The target was a TIGR03618 family F420-dependent PPOX class oxidoreductase from Halobacteria, with the sequence: MASIPAEFQDLFEKQTFAHIATLLPNGAPHVTPVWIDYDADADRLLVNTERDRRKEKNVRNDPRVAVSMTDPDNPYRMLSVTGEVDELTTDGAREHIDELAQRYVGEDEYPNPIQTERVLVSIRPDHVSHFEG

The starting design was a minibinder of 74 residues: SLEALVKALNDQIIALEIDLDGIEAGLDMVAGKEELKELRAALIDALNKVTKEKKKVEPKFNVANPEYQRLKSQ

Co-folded model of the target and the binder:
């Protein structure tokens, strides 16, 4: 178990894009950029996705993930997490993506189409790397 | 063979799902938004068609299916 350093938690208060790696059924990596959040009380990274997306299916099959991000204001400042998904829930997931929409794009509600249900993905940090050049 | 067909359809489904994940990331970045919405709709339609085709052929292929084995033994 590892914690996100307090001096890097500002990354979750601005428009940081993270990249999440998940495992395809054949074990190969799948990586996309994502909006990222952090629940400091629970010490969990949060990713919001949609039911039945490939990344959501991947973590249901194999919960191992990695997340990497750089500071949008300093590309030589980075945070990298290896961990596991330990919760997938629809509870509060719609409200959460609306909060992210406010932070990332300034909209009161998530502006893009939703086909199924939003899913909140909670990631337990197992190893944290950070660097500031 | 039917086994090869099912595998190919499954591979196609996964490839479409990977592309759909990428389109959502693009929508979250707001670049080219209307064009991405159209592509998203087309990918969902393609996924539905390939999934339906897979469902048509899977029962004929799956000789290890317990219900199929039970009925055959009657």
């Amino acid at each position: 178990m590892a914690s996100i350093p307090a001096e890097f938690q500002d990354l979750f208060e601005k428009q940081t894009f993270a990249h999440i790696a998940t495992l395809l059924p054949n074990g190969a990596p799948h990586v996309t950029p994502v909006w990222i959040d952090y629940d400091a009380d629970a010490d969990r990274l949060l990713v919001n996705t949609e039911r039945d997306r490939r990344k959501e299916k991947n973590v249901r099959n194999d919960p191992r993930v990695a997340v990497s991000m750089t500071d949008p204001d300093n590309p030589y400042r980075m945070l990298s997490v290896t961990g596991e998904v330990d919760e997938l829930t629809t509870d509060g997931a719609r409200e959460h993506i609306d909060e992210l929409a406010q932070r990332y794009v300034g909209e009161d509600e998530y502006p893009n189409p939703i086909q199924t249900e939003r899913v909140l993905v909670s990631i337990r940090p197992d190893h944290v790397s950070h660097f500031e050049g | 063979s039917l086994e090869a067909l099912v595998k190919a359809l499954n591979d196609q489904i996964i490839a479409l799902e990977i592309d759909l994940d990428g389109i959502e990331a693009g929508l979250d970045m707001v670049a080219g938004k209307e064009e991405l919405k159209e592509l998203r709709a087309a990918l969902i339609d393609a996924l539905n068609k390939v999934t339906k085709e897979k469902k048509k052929v899977e029962p004929k292929f799956n000789v290890a299916n317990p219900e199929y084995q039970r009925l055959k033994s009657q």

All structures here were computed, and each effect on binding is a prediction drawn from the modelled interface, not a measurement. Mutations were made only in the binder, and residues given in three-letter form belong to the target unless marked as the binder's.

The site had a basic stretch, made of Arg53, Arg54, Lys55 and Lys57, beside a strand surface bearing Leu24, His30 and Pro33. Loops supplied Phe17, Trp35 and a segment running from Tyr110 to Gln115. The binder laid its first helix across these features, presenting acidic side chains interspersed with nonpolar ones, while its second helix rested against Pro113 and Gln115. Each step was made on the best design so far, the incumbent, and judged against it.

The first step changed glutamate 17 to glycine, glutamate 38 to lysine, aspartate 45 to alanine and phenylalanine 61 to tyrosine. Only the first, on helix 1, had engaged the target, through salt bridges to Arg54 and Lys57. Carrying these mutations, the binder was predicted to attach about as firmly as before, and the incumbent stayed. Glycine merely grazed Arg54, which suggested that the bridges were dispensable, as ion pairs exposed to water often are.

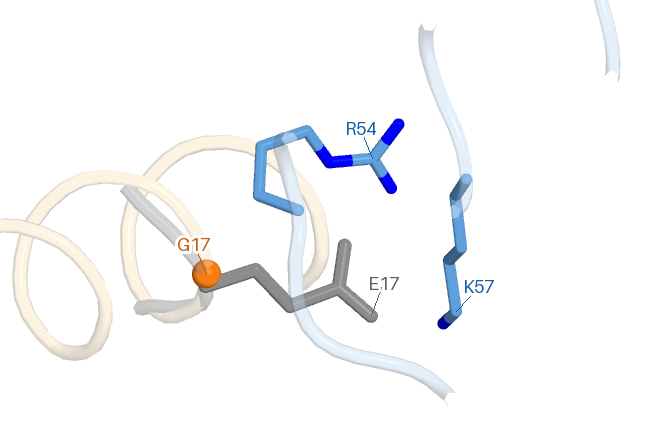
Glutamate 17 to glycine beside Arg54 and Lys57, with the old side chain gray, the new one orange and target residues blue. These views use one predicted model apiece and draw its polar contacts as dashes; the text goes by what most predictions agree on, which may be fewer bonds.

The second step changed glutamate 17 to arginine, leucine 27 to phenylalanine, arginine 40 to methionine and isoleucine 44 to leucine. Besides the bridges at 17, the old residues had provided a backbone hydrogen bond to Asn112 and packing against Pro113 and Gln115, respectively. The predicted outcome for binding was a steep decline. No reliable placement of the binder emerged. An arginine facing Arg54 and Lys57 may have been repelled, although its effect was not isolated.

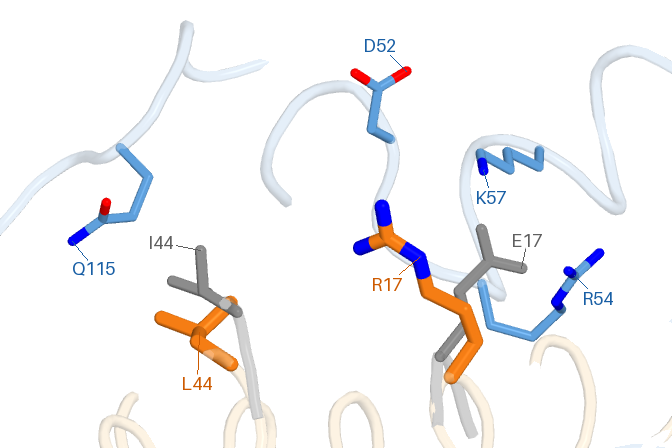
Glutamate 17 to arginine and isoleucine 44 to leucine, with target Arg54, Lys57 and Gln115.

Next came aspartate 21 to glutamine and isoleucine 44 to leucine. The aspartate, on helix 1, had hydrogen-bonded to His30 and the backbone of Arg54 and Lys55, and paired with the charge of Lys55; the isoleucine had touched Gln115. In this variant the modelled interaction was weakened. Leucine still met Gln115, and glutamine kept the backbone bonds, but the salt bridge and the bond to His30 were gone, the likeliest cause.

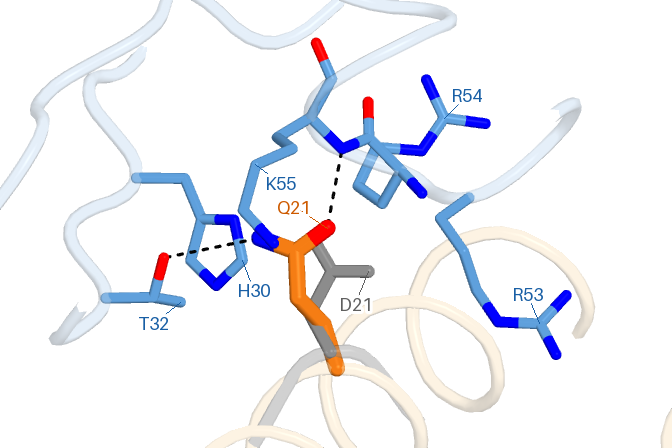
Aspartate 21 to glutamine among target His30, Thr32, Arg54 and Lys55.

The binder was then changed by isoleucine 18 to valine, which shortened a side chain lying on Leu24 and His30, and aspartate 21 to methionine, at the contact with Lys55. What followed for predicted binding was severe impairment. The complex could not be modelled with confidence. Methionine offers neither a charge nor a good hydrogen-bond acceptor, so it probably could not replace the carboxylate.

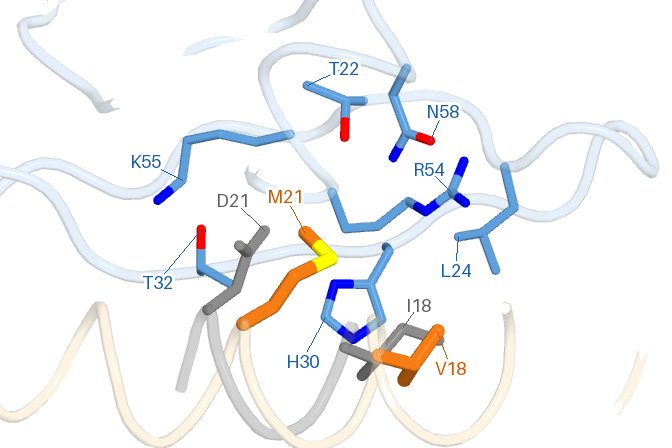
Aspartate 21 to methionine and isoleucine 18 to valine, near target Leu24, His30 and Lys55.

The fifth step combined glutamate 17 to aspartate, glutamate 24 to leucine, lysine 37 to leucine and arginine 40 to threonine. The first glutamate had paired with Arg54 and Lys57 and the second with Arg53, while both basic residues lay by Pro113. So altered, the binder was expected to hold with roughly equal firmness, and it was not retained. Aspartate kept both bridges, the leucines rested on Arg53 and Pro113, and threonine brushed Gln115. Nonpolar contact, and removal of a negative charge near Glu50, may have offset the lost pairing with Arg53.

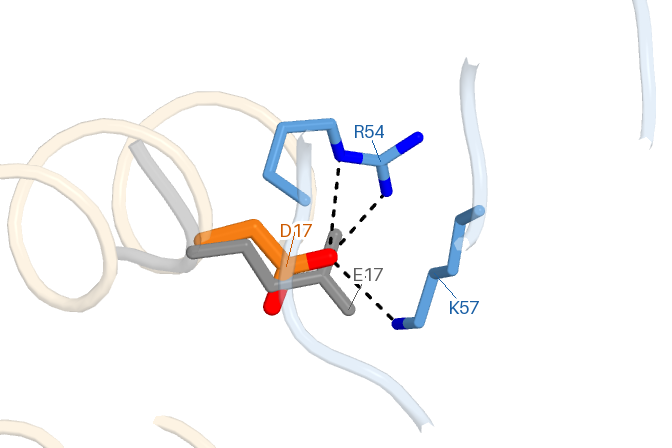
Glutamate 17 to aspartate opposite target Arg54 and Lys57.

In the sixth step, aspartate 21 to histidine altered the partner of His30 and Lys55, and alanine 25 to methionine enlarged a residue seated on Pro33. The computed result was a sharp decline in binding, with no dependable bound arrangement. Loss of the carboxylate and crowding at Pro33 were both plausible causes.

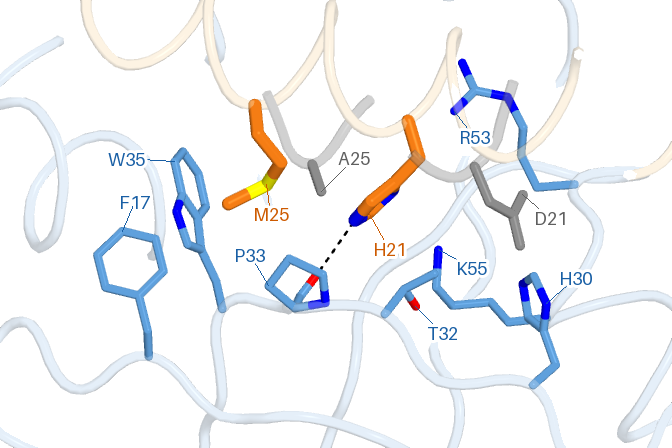
Aspartate 21 to histidine and alanine 25 to methionine, with target His30, Pro33 and Lys55.

The seventh step changed lysine 7 to arginine and asparagine 10 to aspartate in helix 1, glutamate 34 to proline in the loop, and lysine 49 to alanine in helix 2. None had been in steady contact with the target. The predicted interaction was strengthened, and this variant became the incumbent. The new residues made no lasting contacts either, so the interface did not explain the gain. A stiffer loop or steadier helix was one possibility.

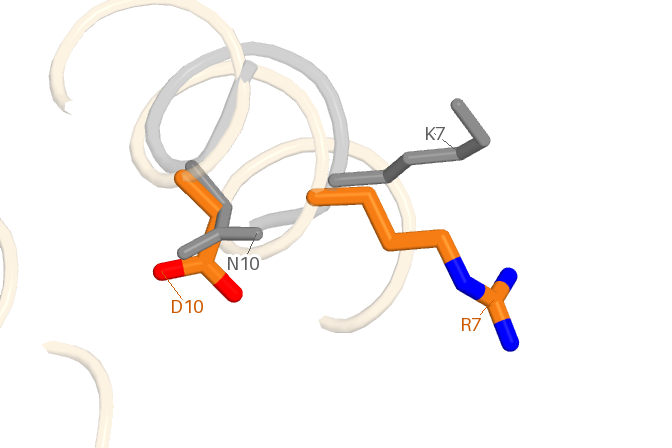
Lysine 7 to arginine and asparagine 10 to aspartate, with no target residue near enough to draw.

Helix 1 then received leucine 20 to aspartate, aspartate 21 to histidine, aspartate 28 to tyrosine and methionine 29 to glutamate. The leucine had lain on Arg53 and the methionine on Phe17 and Pro33. The binder's Asp21 had held His30 and Lys55, and its Asp28 had sat against Trp35, bonding to Tyr110 and Asn112. Heavy impairment of binding was predicted, and the binder found no convincing position. Too many contacts were disturbed together to blame any one.

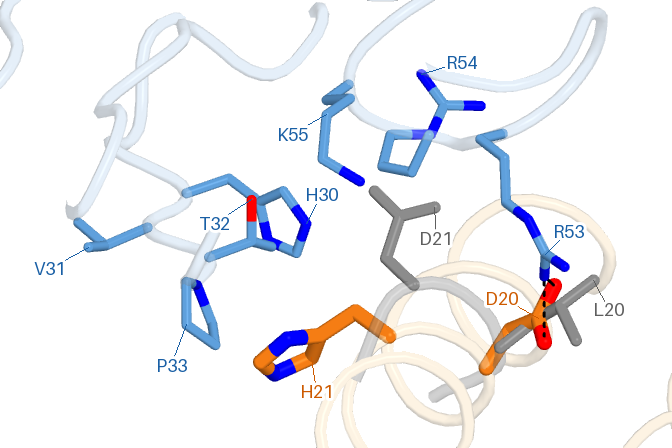
Aspartate 21 to histidine and leucine 20 to aspartate, by target His30, Arg53 and Lys55.

The ninth step made glutamate 17 to proline, isoleucine 18 to valine, leucine 20 to valine and aspartate 28 to glutamate. The old residues had spanned the site, from Leu24 and the basic stretch to Tyr110 and Asn112. With these mutations the binder was predicted to attach far less firmly. It shifted, and positions 17 and 18 left the target. The new glutamate reached Arg118 but lost Asn112. Proline may have distorted the helix, and the longer acid may have fitted poorly.

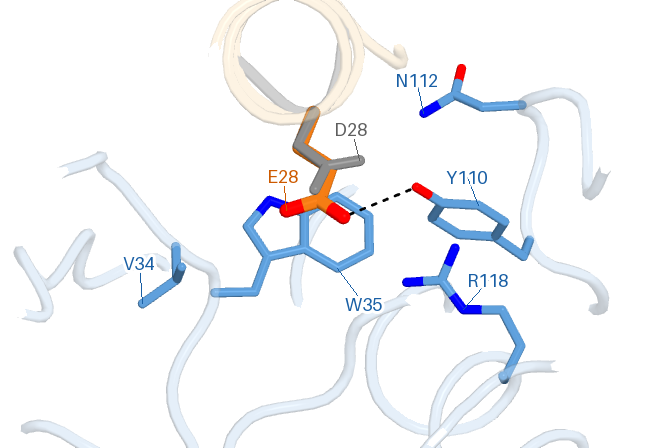
Aspartate 28 to glutamate among target Trp35, Tyr110, Asn112 and Arg118.

The tenth step paired leucine 36 to tyrosine, at a loop position with no regular target partner, with isoleucine 44 to valine, against Gln115. The modelled outcome was a large decline in binding. Valine still touched Gln115 and tyrosine stayed clear of the target, so the contacts left the loss unexplained.

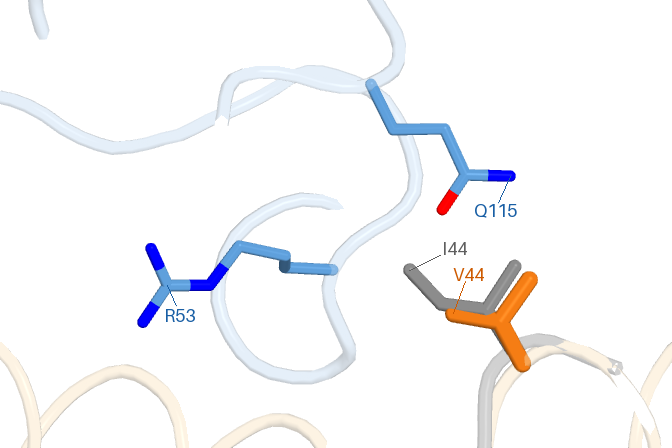
Isoleucine 44 to valine with target Arg53 and Gln115.

Then came isoleucine 14 to valine, at a glancing contact with Leu24, Pro25 and Arg54, and aspartate 21 to glutamate, at His30 and Lys55. In this variant the predicted interaction was greatly weakened. Valine remained peripheral. Glutamate preserved the salt bridge and backbone bonds but lost His30 altogether, which suggested that the position depended on side-chain length as well as charge.

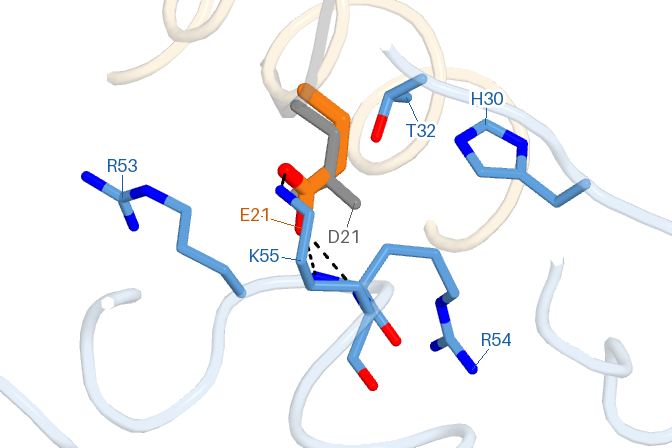
Aspartate 21 to glutamate beside target His30, Arg53, Arg54 and Lys55.

The twelfth step changed the binder by glutamate 17 to glycine, removing the bridges to Arg54 and Lys57, and alanine 41 to glutamate, at a helix 2 position without a steady partner. What followed was a large predicted enhancement, and both mutations passed into the new incumbent. Neither new residue made appreciable contact. However, the binder's Asp21 now packed against Lys55, and its Glu24 gained a hydrogen bond to Thr49 and a bridge to Lys55, while some helix 2 packing was lost. Glycine may have let helix 1 settle closer, with the new glutamate restoring negative charge near a basic site. The same glycine had brought no gain among other mutations in the first step, so it could not take sole credit.

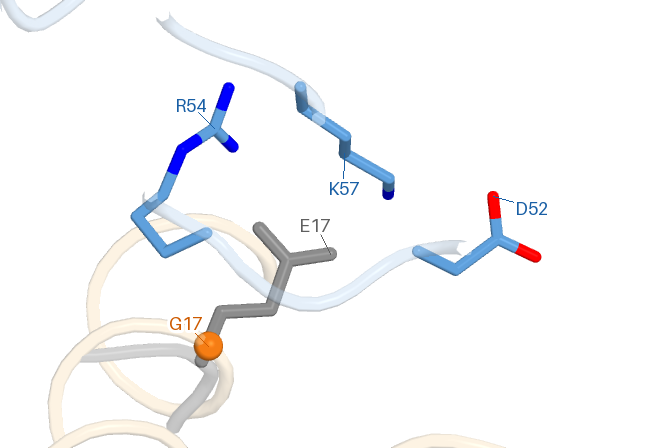
Glutamate 17 to glycine near target Asp52, Arg54 and Lys57.

The next mutations were alanine 25 to valine, on Pro33, and leucine 47 to isoleucine, on Pro113 and Gln115. Bearing both, the binder was expected to attach less firmly. Valine kept Pro33, but isoleucine only skimmed the target, and hydrogen bonds to Thr49 and Trp35 disappeared elsewhere. Branching close to the backbone may have disturbed the seating of either helix.

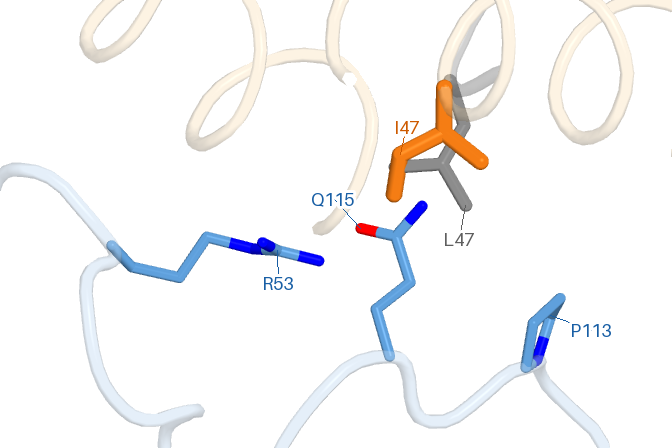
Leucine 47 to isoleucine with target Arg53, Pro113 and Gln115.

The fourteenth step made glutamate 24 to phenylalanine and leucine 47 to phenylalanine. The glutamate had bonded to Thr49 and bridged Arg53, Lys55 and Arg118, close to the like charge of Glu50; the leucine had covered Pro113 and Gln115. The computed outcome was essentially no change, and the incumbent stood. The ring at 24 lay against Arg53 and Pro113, and that at 47 kept the leucine's partners. Aromatic packing apparently compensated for the polar network.

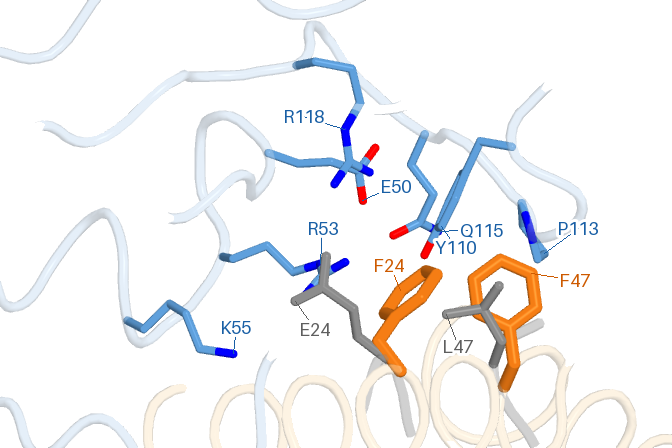
Glutamate 24 and leucine 47 to phenylalanine, amid target Glu50, Arg53, Pro113 and Gln115.

The fifteenth step combined glutamate 24 to alanine, aspartate 28 to phenylalanine, arginine 40 to lysine and lysine 54 to arginine. The acids had held the networks around Arg53 and Tyr110, the arginine had bonded to Pro111 and Asn112, and the lysine had stood near Lys57. The modelled interaction was much weakened. Lysine at 40 kept the old bonds, and arginine at 54 added one to the backbone of Asp52. Alanine scarcely reached Arg53, however, and phenylalanine packed against Val34, Trp35 and Tyr110 without hydrogen bonding, so the lost acids were the likelier cause.

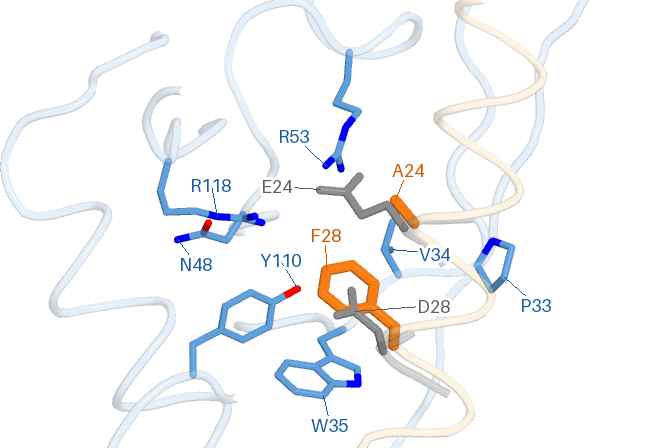
Aspartate 28 to phenylalanine and glutamate 24 to alanine, with target Trp35, Arg53 and Tyr110.

The binder was next changed by glycine 17 to glutamate, at a faint contact with Arg54, and aspartate 28 to histidine, at the bonds to Tyr110 and Asn112. Severe impairment followed in the prediction. The bridges at 17 returned, but the binder shifted, its Glu24 lost Thr49, and histidine kept Tyr110 without Asn112. The reversion may have undone the closer seating, with histidine adding a cost of its own.

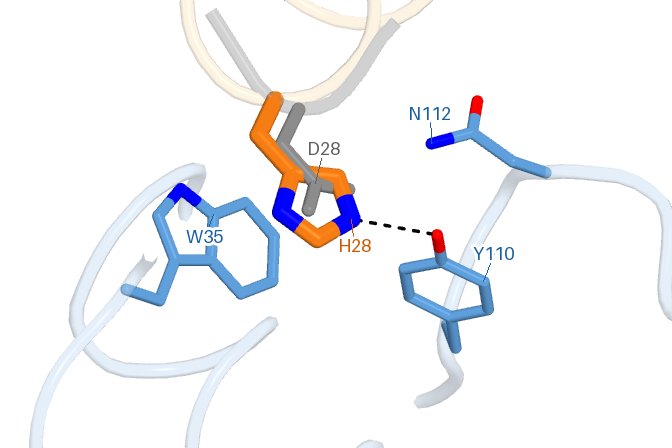
Aspartate 28 to histidine beside target Trp35, Tyr110 and Asn112.

The seventeenth step changed alanine 31 to isoleucine in the loop and glutamate 58 to phenylalanine in helix 2. The alanine had lightly touched Trp35, Val105, Pro111 and Asn112, and the glutamate had grazed Lys57. Carrying the pair, the binder was predicted to hold much less firmly. Isoleucine packed against all the alanine's neighbours, while phenylalanine found no partner. These contacts did not account for the loss, and added packing was evidently no guarantee of improvement.

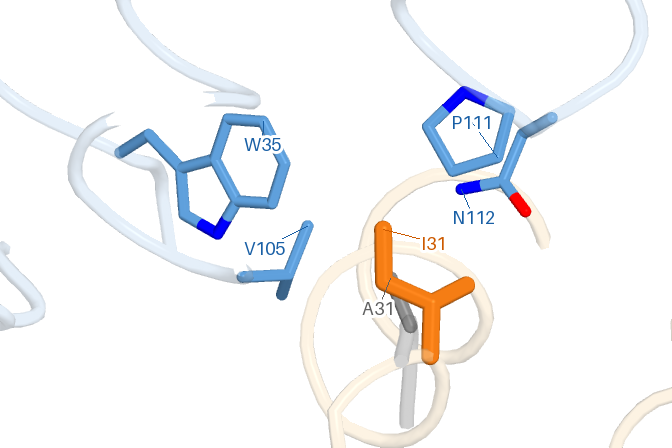
Alanine 31 to isoleucine among target Trp35, Val105, Pro111 and Asn112.

The eighteenth step made glycine 17 to glutamate, glycine 22 to leucine, aspartate 28 to histidine and leucine 47 to methionine. The glycines had made little or no contact, whereas the aspartate had bonded to Tyr110 and Asn112 and the leucine had lain on Pro113 and Gln115. The predicted outcome was a steep decline, with no trustworthy model of the complex. The mutations at 17 and 28 had already fared poorly together and may have sufficed here.

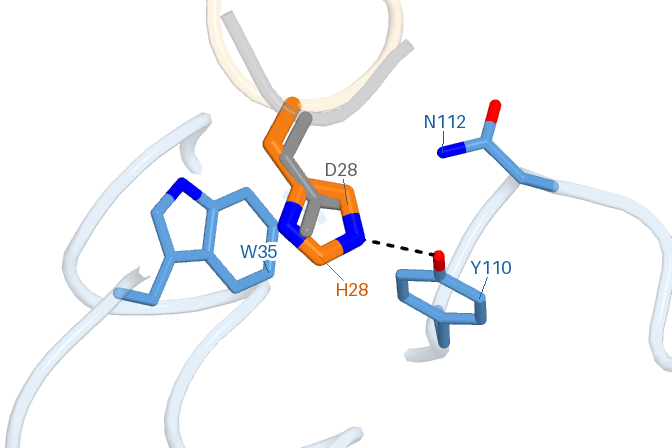
Aspartate 28 to histidine, shown with target Trp35, Tyr110 and Asn112.

The best design was therefore that of the twelfth step, predicted to bind far better than the start. It carried lysine 7 to arginine, asparagine 10 to aspartate, glutamate 17 to glycine, glutamate 34 to proline, alanine 41 to glutamate and lysine 49 to alanine, giving the sequence: SLEALVRALDDQIIALGIDLDGIEAGLDMVAGKPELKELREALIDALNAVTKEKKKVEPKFNVANPEYQRLKSQ

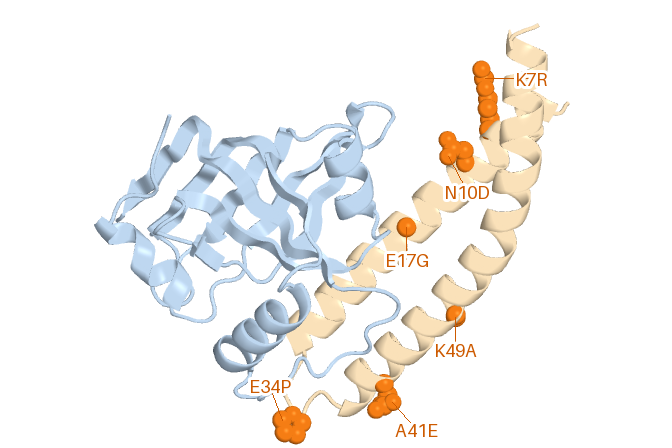
The whole final complex, with the target pale blue, the binder pale orange and side chains that differ from the start as orange spheres.

Against this target, the predictions favored above all two short carboxylates on one helix. The binder's Asp21 joined His30, the charge of Lys55 and the backbone of Arg54 and Lys55, while its Asp28 lay on Trp35 and bonded to Tyr110 and Asn112. Every variant that replaced either fared worse, even with glutamate, although each carried other mutations too. Between them, position 24 accepted glutamate or a large nonpolar side chain able to rest on Arg53.

Around this core, the favored design kept the binder's Ile18 on Leu24 and His30, its small Ala25 on Pro33, its Met29 on Phe17, and its Arg40, Ile44, Leu47 and Thr51 along the loop from Pro111 to Gln115. Position 17 needed no salt bridge and did best as glycine, accompanied by glutamate at 41. The predictions disfavored variants with arginine or proline at 17, added bulk at 25 or 31, or valine at 18 or 44. The gains came from changes at the edge of the interface and beyond it, with both central aspartates left in place.